Researcher: What surface does the binder cover on this pyridoxamine 5'-phosphate oxidase family protein from Trebonia sp.?

Target: MALLDVARGDDRHTAERLTAEPVIWLGTVRPDGRPHHVPVWFAWHDPLVLIFSMPNTAKVRNMRVSPAVSLSLDSADGGRDIVLAEGRATLVTRADQHPHFLAAKFREKYAQSLDDTSFEQWRATFSQPLLIHVQRITAWTRTATGVAYRVVP

Starting minibinder: MKKKNKKLIKKLKGKVSKETRIKLQALVGESDPSGPDLSKEEIKKIFEEAEKNVKKDGLKILKEFKKEFFK

Modelled complex:
């Protein structure tokens, strides 16, 4: 069930940013409860985010003990265009357990950002898929009269 | 601070395996912005493997990269 109603101009803008932006910041919780925050490549299909990670990273270790995650895009328009999200992460343990269409979308988004390496070679190194089910989006968008504030659902 | 590392990684093309180059790029966020949230031990392993497998004509470049990374 989608979180954003793309018939609304503000939700359509948020969806467009999530589709097009190359980087999102991922917040995770360490085993001792301290926050951890890293930028990642990602693919969006409401309400899912797919990330591929190197397996021996802090974000992967954190997700093994706590599925709570946050996501944020860089602010834009002098702080008037903001996308924040929170949700729950799953470490995908088999290649056939994540949505094939979302993996294809990730490949399409990033294959041209690789130099002389194929996506398959990159993917073999970034071998741990992370699937995030987003539960809430909070956004600010520019309107004709100022800034609209939106929380979904 | 990362401009020199980008130049050095380009010079390593063909002198280390593609897997090694991908890992070095990840350490400095060049083609993958995730940055290194690897442990010190895993970073050390990446450099050890790179040094073990680098072609002779890439060794100076790799050592300069390592020096800049830890600077």
């Amino acid at each position: 069930m989608a979180l954003l109603d793309v018939a609304r101009g503000d939700d359509r803008h948020t969806a467009e940013r999530l589709t097009a932006e190359p980087v999102i910041w991922l917040g995770t919780v360490r085993p001792d409860g301290r926050p951890h925050h890293v930028p990642v490549w990602f693919a969006w299909h409401d309400p899912l985010v797919l990330i591929f990670s190197m397996p021996n990273t802090a974000k992967v270790r954190n997700m093994r003990v706590s599925p709570a995650v946050s996501l944020s895009l860089d602010s834009a328009d002098g702080g008037r265009d903001i996308v924040l999200a929170e949700g729950r992460a799953t470490l995908v343990t088999r290649a056939d357990q994540h949505p094939h269409f979302l993996a294809a979308k990730f490949r399409e988004k990033y294959a041209q950002s690789l130099d002389d390496t194929s996506f398959e070679q990159w993917r073999a190194t970034f071998s741990q898929p992370l699937l995030i089910h987003v539960q809430r989006i909070t956004a600010w968008t520019r309107t004709a009269t100022g800034v609209a504030y939106r929380v979904v659902p | 601070m990362k401009k020199k590392n980008k130049k050095l990684i380009k010079k390593l093309k063909g002198k280390v395996s593609k897997e090694t180059r991908i890992k070095l790029q990840a350490l400095v966020g060049e083609s993958d912005p995730s940055g290194p949230d690897l442990s010190k031990e895993e970073i050390k392993k990446i450099f050890e493997e790179a040094e073990k497998n680098v072609k002779k004509d890439g060794l100076k470049i790799l050592k300069e990269f390592k020096k800049e990374f830890f600077k």

Modeller: Its second helix lies against the target's Thr117, Gln121, Trp122, Thr125 and Phe126, beside the acidic Asp115 and Asp116. The following loop crosses the target's Val38 to Trp41 and reaches Met54 to Lys59. All structures and binding outcomes here come from computation, not measurement.

Researcher: What does Asp32→Gly do in that binder loop?

Modeller: It is predicted to be harmless, with no real gain. Aspartate rests against the target's Phe126, while glycine only grazes Trp41. A backbone hydrogen bond to the target's Pro39 also goes, without apparent cost. The starting design remains the parent.

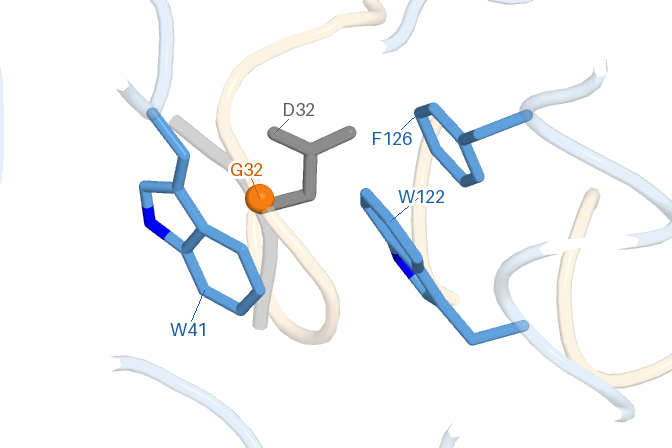
Asp32→Gly near the target's Trp41, Trp122 and Phe126, with the old side chain gray, the new orange and target residues blue. The close-ups each come from a single predicted structure, whose polar contacts are dashed; some don't hold up in repeat predictions, and the text doesn't count them.

Researcher: And Lys13→Tyr/Ser31→Asp/Asp37→Trp?

Modeller: This mutant is predicted to be very harmful and cannot be placed reliably. In the parent, Lys13 touches the target's Asp116, and Asp37 pairs with its Lys59. Losing those complementary charges may matter, as may tryptophan's bulk, but the mutations cannot be separated.

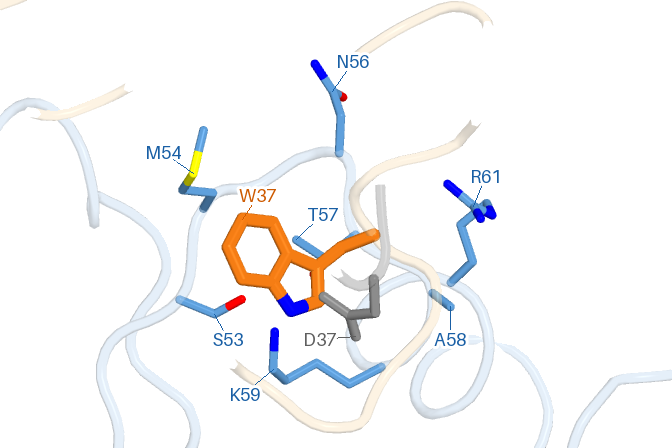
Asp37→Trp overlaid on the parent's pose, near the target's Thr57, Ala58 and Lys59.

Researcher: How about Gln25→Glu/Leu38→Tyr?

Modeller: The pair is predicted to be harmful. Position 25, in the second helix, loses its hydrogen bond to the target's Asp115, which plausibly repels glutamate. The binder's Arg21 loses its salt bridge there too. Tyrosine merely keeps leucine's contacts with the target's Met54 and Thr57.

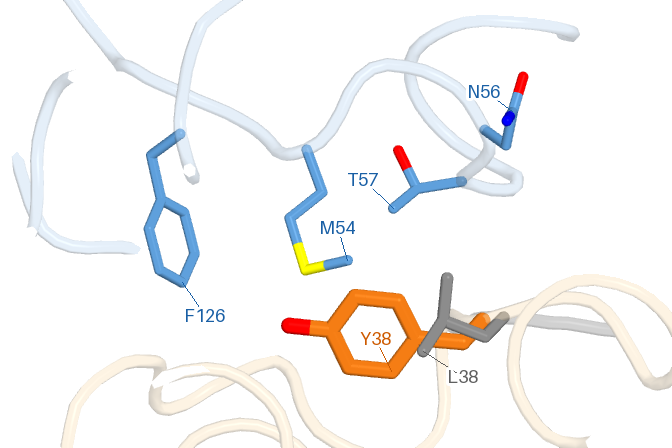
Leu38→Tyr beside the target's Met54 and Thr57.

Researcher: What about Gln25→Met/Glu30→Leu/Asp32→Gly?

Modeller: Together they are predicted to be helpful, and become the parent. Methionine gives up the bond to the target's Asp115 and brushes Thr117; leucine brushes Ser113, where glutamate had no stable partner. Such light contacts explain little, though shedding two negative charges may suit this acidic region. Glycine alone made no difference earlier.

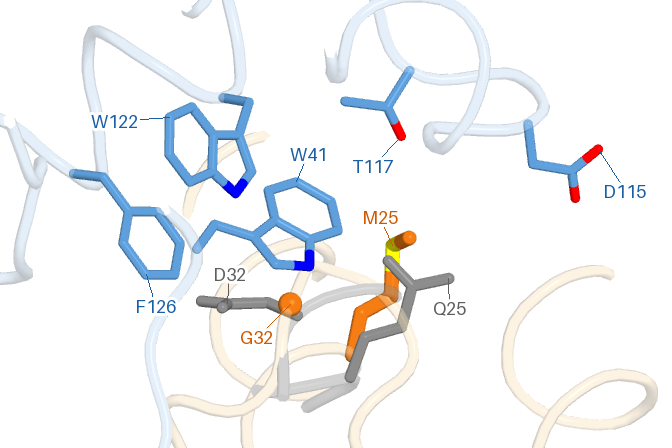
Asp32→Gly and Gln25→Met with the target's Trp41, Asp115, Thr117 and Phe126.

Researcher: What happens with Ser31→Val?

Modeller: This single mutation is predicted to be helpful and is carried forward. Valine keeps the loop's backbone hydrogen bond to the target's Trp122 and adds packing against Leu114 and Trp122. Its branched, nonpolar side chain probably covers a greasy patch that serine leaves open.

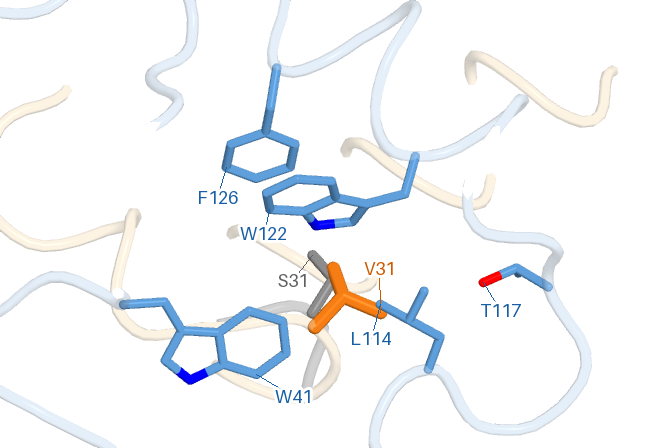
Ser31→Val beside the target's Leu114 and Trp122.

Researcher: And Lys18→Tyr/Ile22→Asn/Pro33→Val?

Modeller: That combination is predicted to be very harmful. Ile22, in the second helix, nestles among the target's Thr117, Gln121, Trp122 and Thr125; polar asparagine keeps only Thr125. In the loop, valine retains the target's Pro39 but loses proline's contacts with Val40 and Trp41. Tyrosine still meets Gln121, so the two shrunken hydrophobic contacts are the likelier cause.

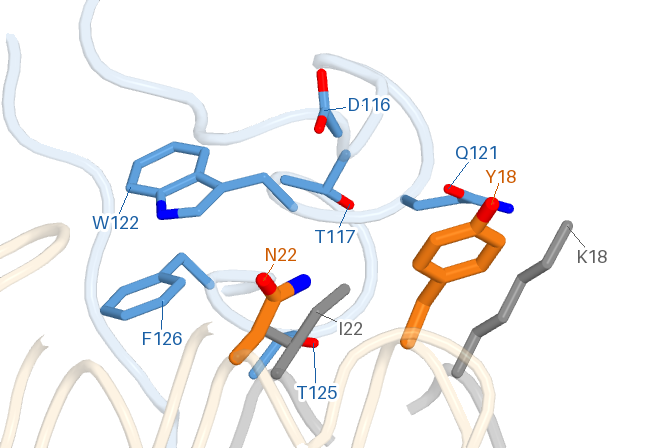
Ile22→Asn and Lys18→Tyr facing the target's Gln121, Trp122 and Thr125.

Researcher: How does Lys10→Met/Arg21→His/Val31→Tyr fare?

Modeller: It is predicted to be strongly harmful. Histidine loses arginine's salt bridge to the target's Asp116, while position 10 still only skims Asp115. Tyrosine adds contacts with the target's Thr117 and Phe126, but the binder's Ile22 loses Trp122, suggesting that the ring crowds it out.

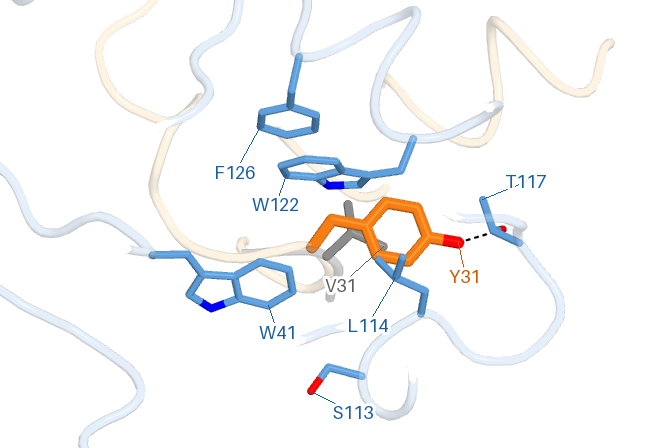
Val31→Tyr among the target's Leu114, Thr117, Trp122 and Phe126.

Researcher: What about the binder's Asp57→Glu?

Modeller: It is predicted to be harmless, but no better, so the parent stays. This fourth-helix position keeps its charge and has no lasting target contact either way.

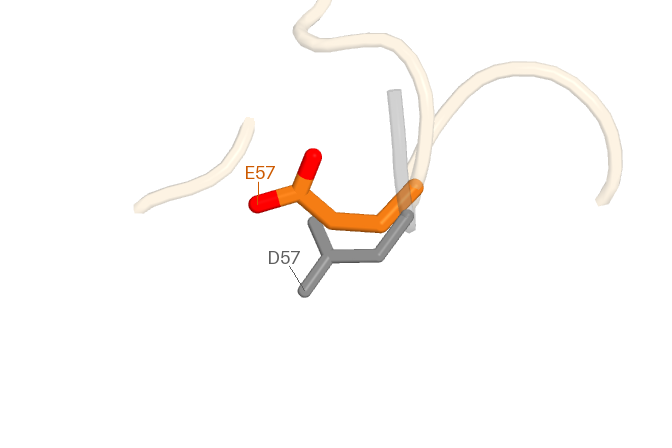
The binder's Asp57→Glu, with no target residue near enough to draw.

Researcher: And Met25→Leu/Val31→Leu?

Modeller: These mutations are predicted to be harmful. In this parent, Met25 lies against the target's Asp115 and Thr117, whereas leucine hardly reaches Thr117. Leu31 adds a Thr117 contact, but the binder's Ile22 again loses the target's Trp122. Crowding at 31 or poorer packing at 25 could be responsible.

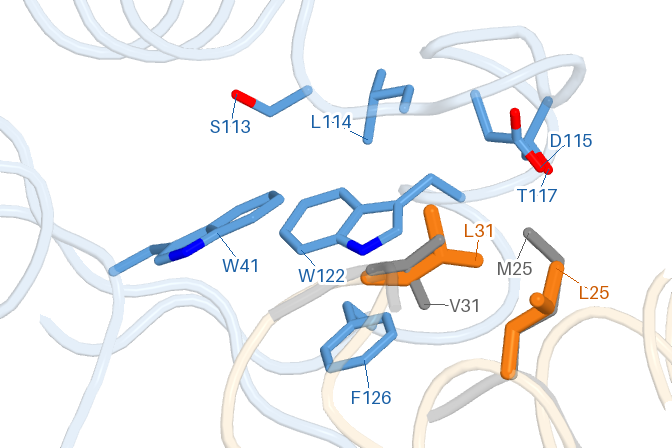
Val31→Leu and Met25→Leu near the target's Leu114, Asp115, Thr117 and Trp122.

Researcher: What comes of Ile9→Leu/Asp37→Thr?

Modeller: This mutant is predicted to be helpful and becomes the parent. Threonine keeps only the target's Val38, surrendering aspartate's bonds to Ala58 and Lys59. Position 9, in the first helix, stays off the target. Elsewhere, the binder's Lys6, Glu19 and Ile22 gain the target's Asp115, Thr125 and Phe126 respectively, while Lys13 loses its bridge to Asp116. The binder may settle differently, but neither mutation can be credited alone.

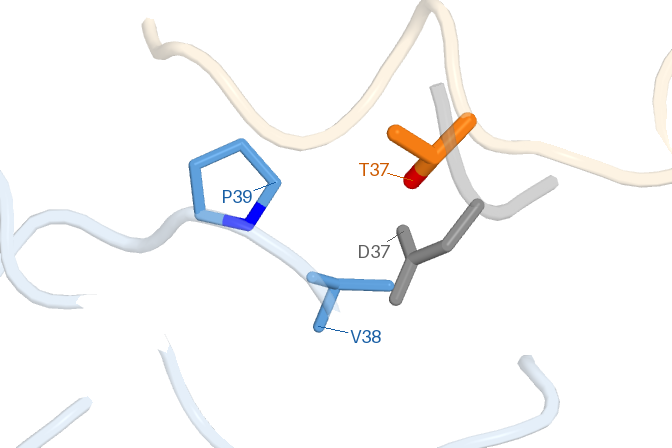
Asp37→Thr by the target's Val38 and Pro39, with the old binder overlaid on the new pose.

Researcher: And Glu19→Lys/Val31→Ser/Gly32→Asp?

Modeller: The trio is predicted to be very harmful. Serine keeps the backbone bond but loses valine's packing on the target's Leu114 and Trp122, undoing an earlier gain. Aspartate touches the target's Phe126, which the binder's Ala26 loses. Position 19 still meets the target's Thr125.

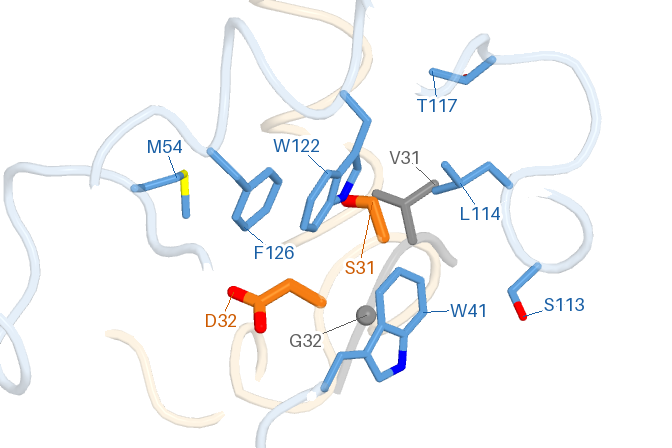
Val31→Ser and Gly32→Asp near the target's Leu114, Trp122 and Phe126.

Researcher: What does Gly32→Ser do alone?

Modeller: It is predicted to be harmful. Serine adds packing against the target's Phe126, so the contacts don't explain it. Perhaps this version of the loop needs glycine's backbone freedom, although the starting loop did equally well with aspartate.

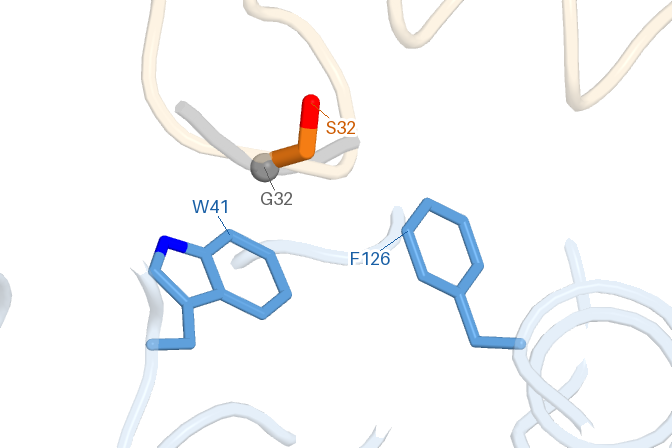
Gly32→Ser near the target's Trp41 and Phe126.

Researcher: How about Arg21→Tyr/Lys23→Trp/Leu38→Ala?

Modeller: That is predicted to be severely harmful, leaving no trustworthy bound arrangement. The parent's three residues meet the target's Asp116, Thr125 and Thr57 respectively. Lost charge pairing, added bulk or a shortened hydrophobic side chain could each contribute.

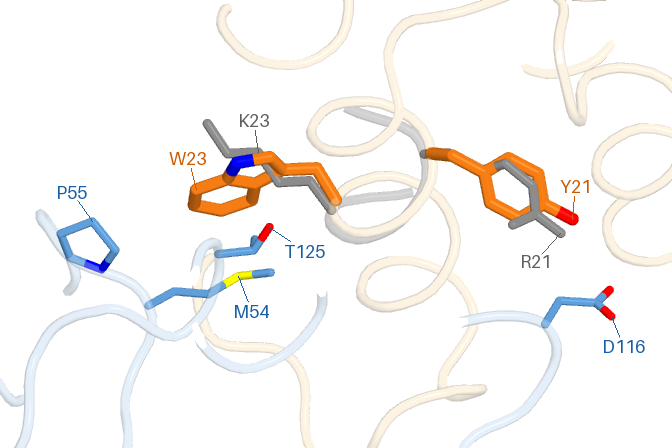
Lys23→Trp and Arg21→Tyr near the target's Met54, Asp116 and Thr125.

Researcher: And Arg21→Glu/Leu38→Gln/Glu42→Asp?

Modeller: Those are predicted to be harmful. Glutamate loses arginine's bridge to the target's Asp116 and brings a like charge near it, a plausible cause. Glutamine still touches the target's Thr57, and Asp42, in the third helix, preserves glutamate's bonds to the target's Ala58 backbone and Arg61.

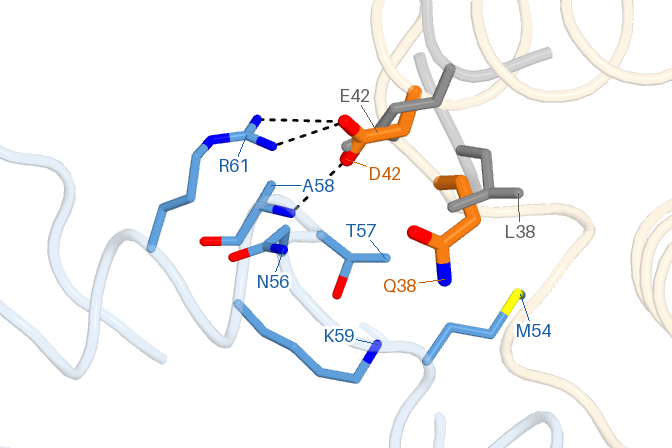
Glu42→Asp and Leu38→Gln beside the target's Thr57, Ala58 and Arg61.

Researcher: What about Lys13→Phe/Glu19→Ala/Ile22→Glu?

Modeller: This mutant is predicted to be very harmful, and its placement is uncertain. The parent's Lys13 scarcely touches the target, and its Glu19 meets Thr125. Putting a charge where Ile22 sits against the target's Trp122 and Phe126 is the likeliest problem, as burying a carboxylate is costly.

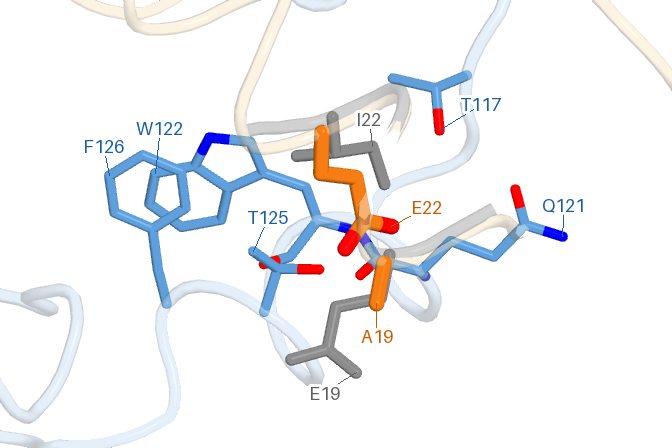
Ile22→Glu and Glu19→Ala overlaid on the parent's pose, near the target's Trp122, Thr125 and Phe126.

Researcher: And Glu42→His?

Modeller: It is predicted to be harmless, with no advantage, so the parent stands. Histidine loses the bonds to the target's Ala58 and Arg61 and only skirts Pro55 to Thr57. That salt bridge therefore seems dispensable.

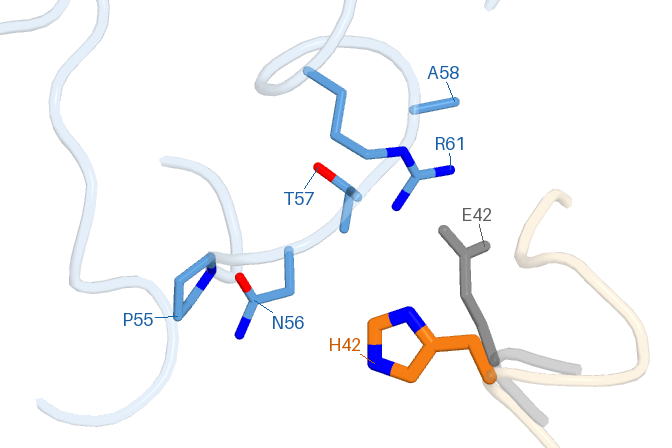
Glu42→His near the target's Asn56, Thr57 and Arg61.

Researcher: Which design comes out best?

Modeller: The one combining Ile9→Leu/Gln25→Met/Glu30→Leu/Ser31→Val/Asp32→Gly/Asp37→Thr. It is predicted to bind far better than the start, with a confidently modelled interface.

Final minibinder: MKKKNKKLLKKLKGKVSKETRIKLMALVGLVGPSGPTLSKEEIKKIFEEAEKNVKKDGLKILKEFKKEFFK

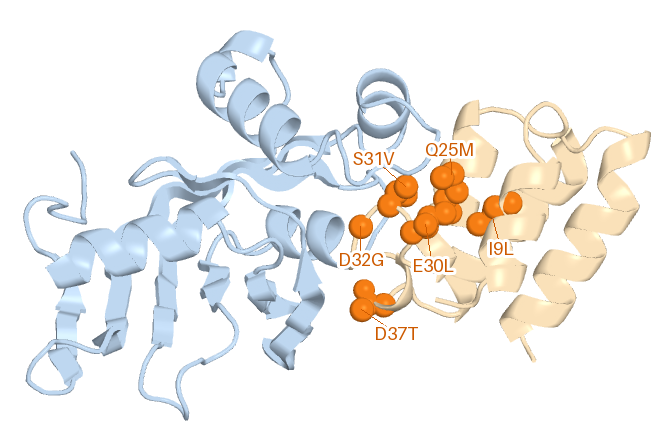
The final complex, with the target pale blue, the binder pale orange and side chains that differ from the start as orange spheres.

Researcher: So what does this target want from a binder?

Modeller: The predictions favor compact hydrophobic side chains around the target's Leu114, Trp122 and Phe126: isoleucine at binder position 22 and valine at 31, with Pro33 against the target's Pro39 to Trp41. Near the target's Asp115 and Asp116, they favor arginine at 21 and uncharged residues at 25 and 30. The improved loop prefers glycine to serine at 32, while salt bridges from 37 and 42 appear optional.

They disfavor polar residues at 22, anything larger than valine at 31, and acids at 21 or 25. Support is clearest for Val31 and Gly32, since the other preferences rest on combined mutations.